The binder covers a patch of an MmcQ/YjbR family DNA-binding protein from Oscillospiraceae where loops surround a few strands, presenting tryptophans and other hydrophobic side chains edged with lysines and asparagines. It is a 67-residue minibinder that meets this surface mainly through its second helix. All structures and binding effects described here are computed, and none is measured.

Target: MDFRSPDRDAVLNHAEEAFGDQPEYLWMKFPRDAVLRHRDNAKWYALVLEVPRCKVGLEGEGMVDILDVKCDPILIGSLLHERGFRPAYHMNKANWITILLDGSLPEDQVFDLLHLSFELTRKKR

Starting binder: MLTVEDVKKYLKKLISKDDAREFIIVLQSFYDDFDVDDPNEKFTVKEVKKFLKEGAGYTDEQIKDLN

Here is the predicted structure of the unmutated complex.
């Protein structure tokens, strides 16, 4: 049996279940592109985008889904050695990382990184 | 020194209108990096160039006219 890897729907559903957040769709030309952000401080903690494979260093034609999350720079340095991670697509490469939603990464790892981004960006009292 | 509006105007010049997704994401990334809460905040040219080069991935040639 193969391990489970999340697709875009699994990521968005998990954010609703874990954080109570609904995705926002900001681009008419890119209606599948979703932003997740905190309701209290409006900070973005994740983007779920459909991008050309060539834009994230993948071979072949066509599109791939990605997840951008905020991430500690030291952890970014480690993760970029692993398959399934890329320098951040459009977000600051020093503080964000791109996660490929292409079947290569286990669900637990993807959700752990989403939770870390949520915590890094939340309002602290 | 550059204001938030100066940075926004520069990004509009730097990023093609055909790249509306890129402009919004890069601008949000700037707000995130600098923790911008006050529209009157000011930034050095050096800080903004570092963000554009190291964060957003533009080359020195692309951003050389920011002053």
């Amino acid at each position: 049996m193969d391990f489970r890897s999340p697709d875009r729907d699994a990521v968005l559903n998990h954010a609703e279940e874990a954080f109570g957040d609904q995705p926002e769709y900001l681009w008419m030309k890119f209606p599948r592109d979703a932003v997740l952000r905190h309701r209290d401080n409006a900070k973005w903690y994740a983007l779920v985008l459909e991008v050309p494979r060539c834009k994230v260093g993948l071979e072949g034609e066509g599109m791939v889904d990605i997840l951008d999350v905020k991430c500690d720079p030291i952890l970014i340095g480690s993760l970029l050695h692993e398959r399934g991670f890329r320098p951040a697509y459009h977000m600051n490469k020093a503080n964000w990382i791109t996660i490929l939603l292409d079947g290569s990464l286990p669900e637990d790892q993807v959700f752990d990184l989403l939770h870390l981004s949520f915590e890094l960006t939340r309002k602290k009292r | 020194m550059l204001t938030v509006e100066d940075v926004k105007k520069y990004l509009k010049k730097l990023i093609s209108k055909d790249d509306a997704r890129e402009f919004i994401i890069v601008l949000q990334s700037f707000y995130d990096d600098f923790d911008v809460d006050d529209p009157n905040e000011k930034f050095t040219v050096k800080e903004v160039k570092k963000f554009l080069k190291e964060g957003a991935g533009y080359t020195d040639e692309q951003i050389k006219d920011l002053n």

Mutations always refer to the binder. The first design makes R21->F and D35->S. R21 lies against target W27 and F30, forms a salt bridge with target D33, and hydrogen bonds to target Y89 and the E50 backbone; loop residue D35 pairs with target K43. Predicted binding is greatly reduced, and no reliable pose emerges. Phenylalanine cannot replace arginine's polar bonds, a likely cost, though the lost aspartate may contribute.

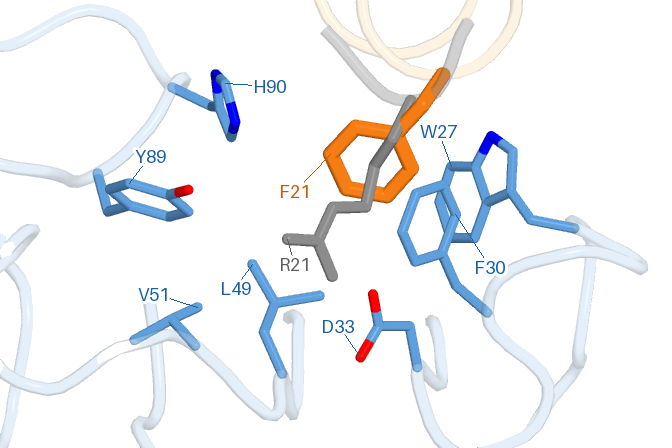
R21->F near target W27, F30 and D33, with the old side chain gray, the new one orange and target residues blue. Only one of the repeated predictions is pictured each time, with dashes for its possible hydrogen bonds; the description keeps to bonds found in a majority of the models.

Next, R21->D alters the same arginine, while V26->T changes a helix 2 residue that grazes target H90. This design is expected to be a much weaker binder. Its placement is uncertain, but aspartate would plausibly put a negative charge near target D33.

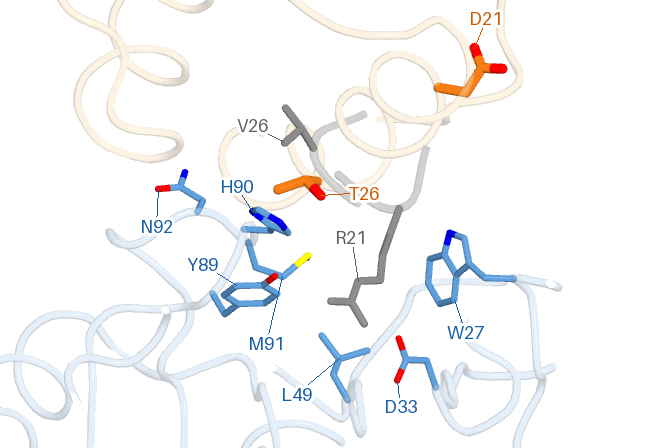
R21->D and V26->T with target W27, D33, Y89 and H90.

A20->P changes a loop residue just before helix 2 that brushes target W27, and Q28->E changes a helix residue resting on target W44. The pair is predicted to bind more tightly and becomes the best design so far. P20 packs against target F30, and E28 adds a hydrogen bond to the target W44 backbone. Binder D19 now bonds to target Y89 and H90 and binder D18 pairs with target K55, although R21 loses its bond to Y89. Proline may steady the loop, and a carboxylate is a good acceptor for a backbone NH; either could explain the gain.

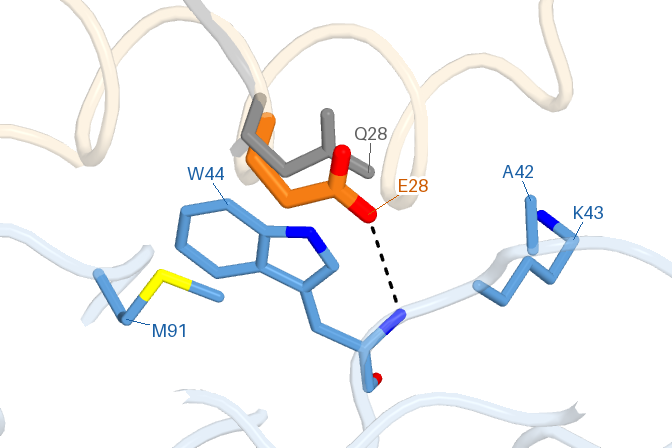
Q28->E beside target K43, W44 and M91.

R21->L is then combined with E54->I. The arginine still holds target D33 and the E50 backbone, whereas E54, in helix 3, only skims target K93. Predicted binding is sharply reduced. L21 keeps the packing on target W27 and F30 but none of the polar bonds, I54 remains marginal, and the D18 salt bridge and E28 hydrogen bond disappear. Hydrophobic contact alone seems insufficient at position 21.

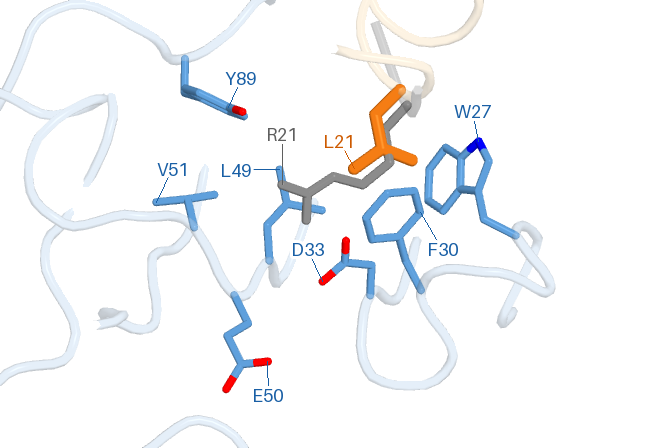
R21->L among target W27, F30, D33 and E50.

The following design pairs D19->L, at the aspartate bonded to target Y89 and H90, with V26->Q, at a valine now leaning on H90. It is predicted to bind far more weakly, with no dependable pose. Leucine cannot accept the hydrogen bonds, and a polar glutamine may suit the histidine contact less well.

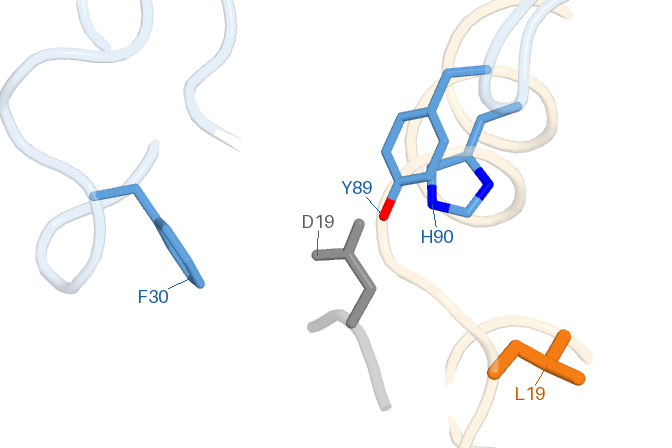
D19->L near target F30, Y89 and H90.

I25->Y changes the helix 2 residue nestled among target W27, L47, H90 and M91, and E54->Q accompanies it at the fringe near target K93. The result is expected to be a much weaker binder and has no settled position on the target. A rigid ring with a hydroxyl may fit this largely hydrophobic pocket poorly.

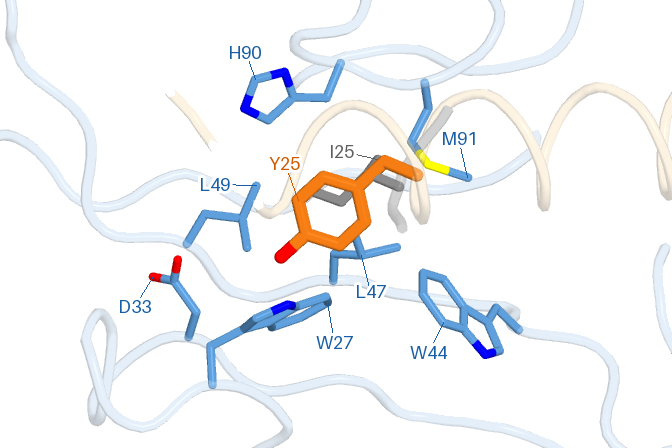
I25->Y with target W27, L47, H90 and M91.

I25->M revisits that pocket, together with D33->N, where binder D33 hydrogen bonds to target N92 and N95, and I63->V, in helix 4 away from the interface. Predicted binding is improved, and all three carry forward. M25 keeps isoleucine's partners and also reaches target L49 and Y89. N33 retains only the bond to N92, V63 makes no lasting contact, and binder S29 gains packing on N92. A longer, flexible side chain probably fills the pocket better, though its effect is not isolated.

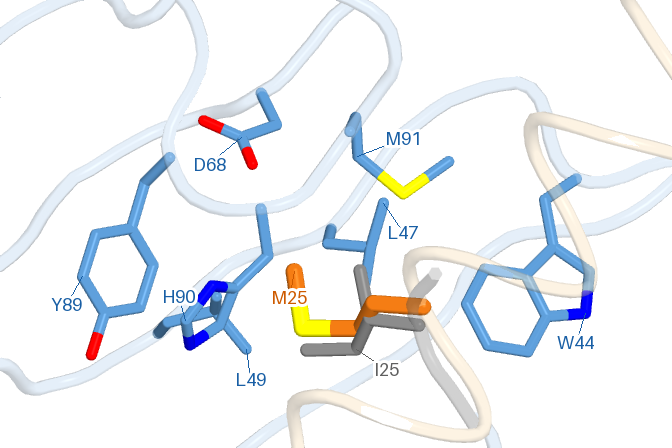
I25->M among target L47, L49, Y89, H90 and M91.

Two more helix 2 mutations follow: I24->P, at a residue lying on target W44, and N33->S, at the partner of target N92. This design is expected to be a stronger binder and takes over as the best design so far. P24 packs on target W27 instead, and S33 preserves the N92 bond. R21 regains target Y89, while E28 and D32 add packing on target M91 and K43, respectively. Proline is often tolerated early in a helix, and the smaller side chains may let this one seat more closely.

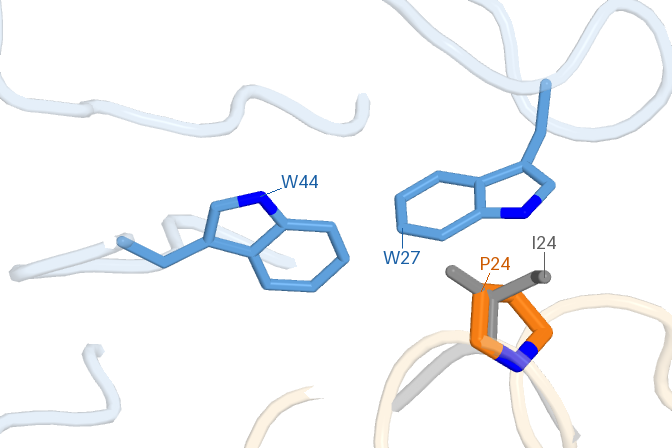
I24->P beside target W27 and W44.

E22->D, P24->H and S29->A come together along the same helix. E22 rests on target H90, P24 on target W27, and S29 on target M91 and N92, with a hydrogen bond to the N92 backbone. The combination is predicted to bind much more weakly. D22 gains a bond to H90, H24 spreads over target L26, W27 and W44, and binder D35 pairs with target K43. However, A29 lacks the backbone bond, and D19 and R21 lose their bonds to Y89, D19 also losing H90. The new contacts apparently do not compensate.

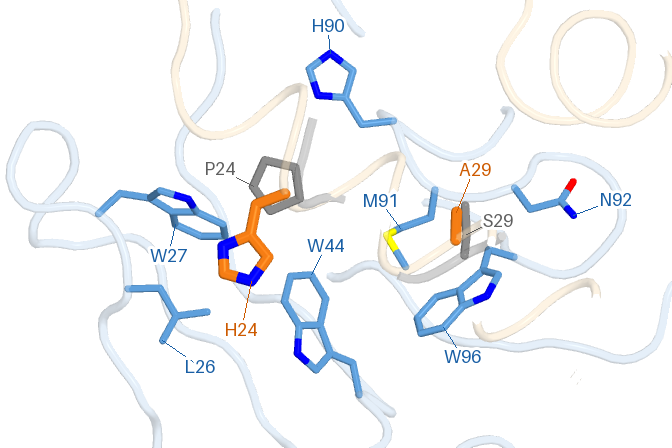
S29->A and P24->H with target W27, W44, M91 and N92.

D38->S, in a loop, and D60->E, in helix 4, alter residues with no persistent target contact. Predicted binding is essentially unchanged, so neither is kept. The replacements also stay clear of the target.

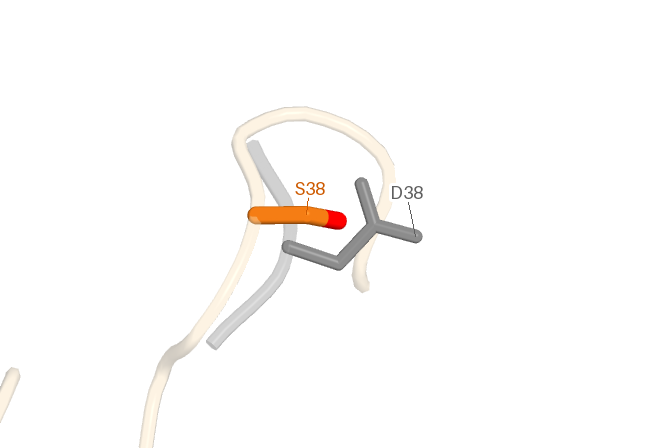
D38->S, with no target residue close enough to be drawn.

D35->E and A56->V change residues that now only graze target K43 and K93, respectively. The design is expected to bind about as well as the best design so far, which stays in place. E35 makes no steady contact, and V56 bonds to K93 through its backbone, perhaps offsetting packing lost at binder E28, S29 and D32.

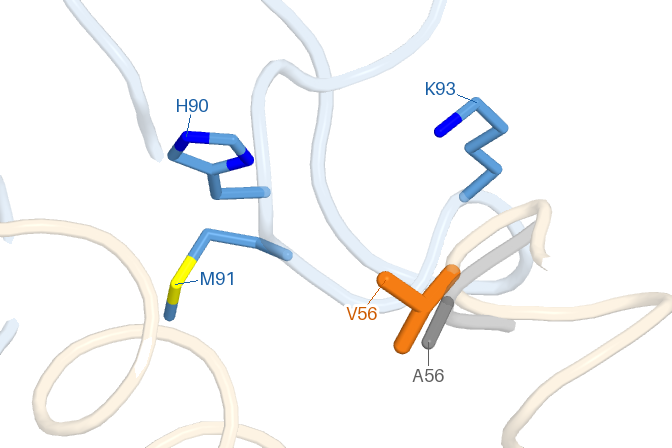
A56->V near target H90, M91 and K93.

E28->D shortens the side chain that bonds to the target W44 backbone. D32->A, made with it, changes a helix 2 residue that bridges target K43 and K70 and hydrogen bonds to target W96. Predicted binding is greatly reduced, leaving no trustworthy pose. Aspartate may not reach the backbone, and alanine offers the lysines no countercharge.

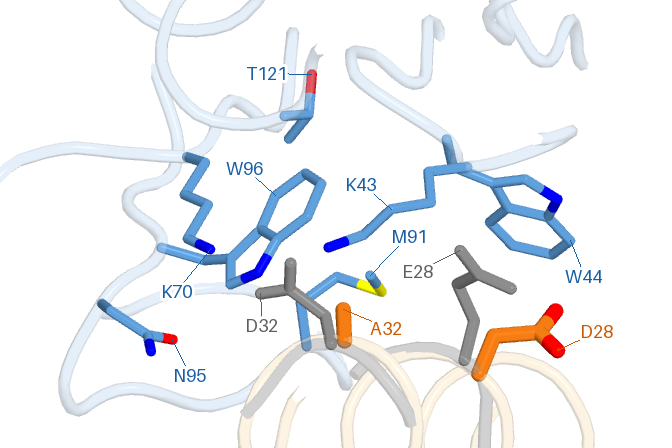
D32->A and E28->D with target K43, W44, K70 and W96.

D19->P, M25->Q and D32->Y change, in turn, the partner of target Y89 and H90, the pocket residue, and the partner of the lysine pair. This design is expected to be a far weaker binder, and its pose is unresolved. Removing two carboxylates or placing an amide in the hydrophobic pocket could each be responsible.

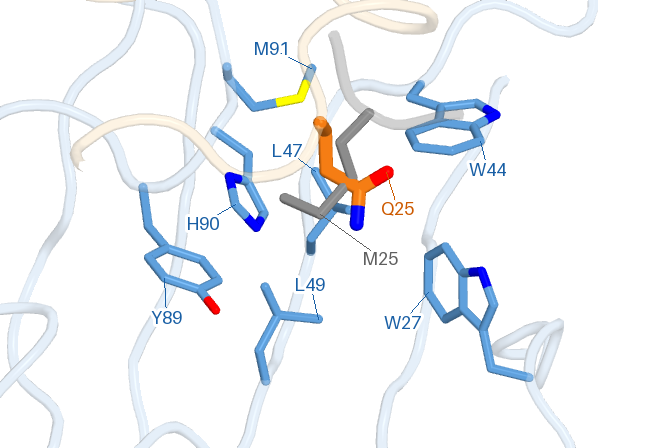
M25->Q among target W27, L47, L49 and M91.

M25->S changes the pocket residue again, with D35->S and E54->K at the margins near target K43 and K93. It is predicted to bind more weakly. S25 touches only target H90, S35 has no steady partner, and K54 stays peripheral. The bonds from D19 to target H90 and from R21 to target Y89 also go. Serine probably leaves the pocket underfilled.

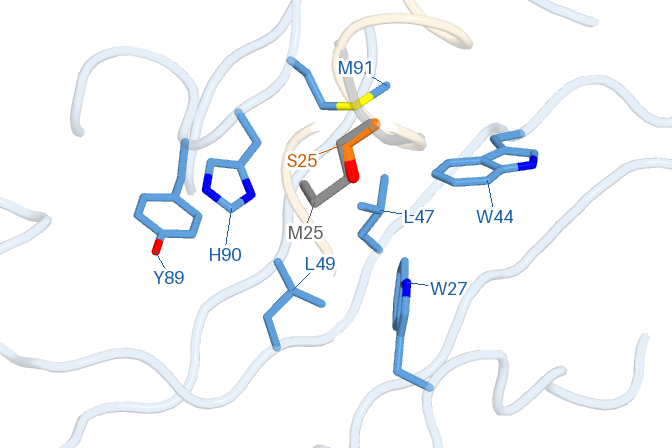
M25->S with target W27, L47, L49 and H90.

P20->V, E28->Q and D35->S make up the next design. P20 lies on target K29 and F30 and bonds through its backbone to target W27; E28 holds the target W44 backbone; D35 skims target K43. Predicted binding is reduced. V20 keeps only F30, Q28 packs on W44 without the hydrogen bond, S35 has no lasting contact, and binder D32 lets go of K43. This fits the earlier gain from proline and glutamate, without separating them.

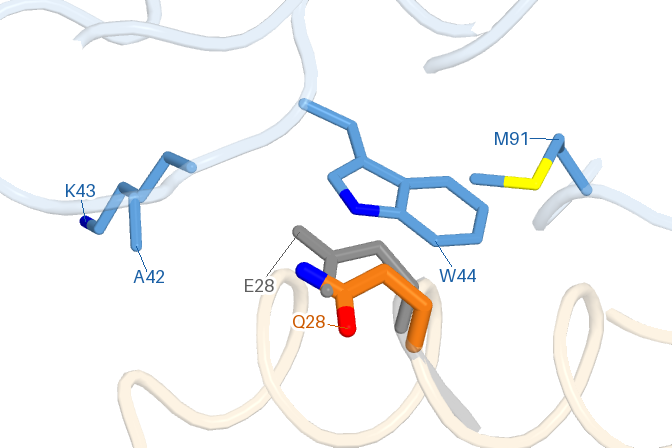
E28->Q beside target K43, W44 and M91.

In helix 3, F51->V changes a residue packed on target N92, and A56->S one that brushes target K93. The pair is predicted to bind much more weakly. V51 hardly reaches N92, S56 makes no steady contact, and D35 replaces D32 as the binder's partner for target K43. These modest shifts do not fully explain the drop; phenylalanine may also support the binder's fold.

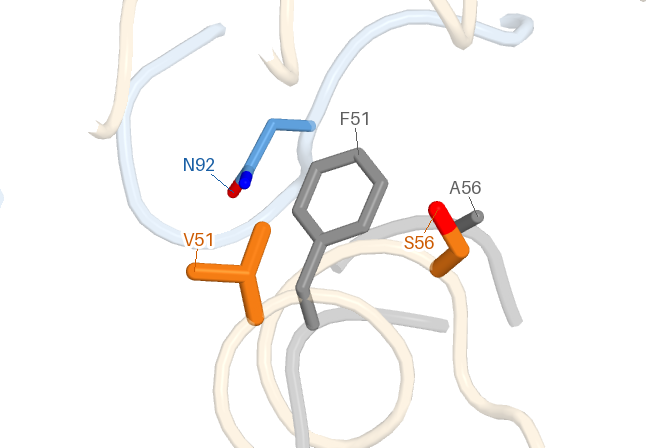
F51->V and A56->S with target N92.

The best design overall carries A20->P, I24->P, I25->M, Q28->E, D33->S and I63->V. It is predicted to bind far more tightly than the starting binder, and its interface is modelled with confidence.

Final binder: MLTVEDVKKYLKKLISKDDPREFPMVLESFYDSFDVDDPNEKFTVKEVKKFLKEGAGYTDEQVKDLN

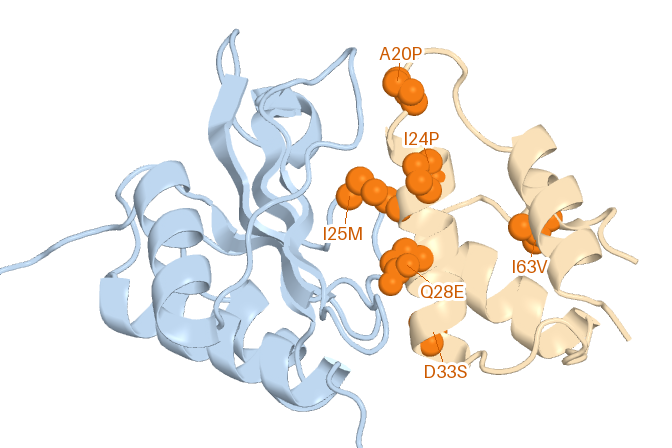
The final complex, with the target pale blue, the binder pale orange and side chains that differ from the start as orange spheres.

The predictions favor a flexible hydrophobic side chain, methionine, at binder position 25, in the pocket around target L47, L49 and M91. Around it they favor arginine at 21 for target D33, aspartate at 19 for target Y89 and H90, glutamate at 28 for the target W44 backbone, and aspartate at 32 for target K43, K70 and W96. Prolines at 20 and 24 suit target F30 and W27, while serines at 29 and 33 and phenylalanine at 51 engage target N92. Binder positions 38 and 60 appear tolerant. Because mutations come in groups, each preference is an inference, but the predictions argue against replacing those charged residues, putting tyrosine or a polar side chain at 25, or shrinking F51.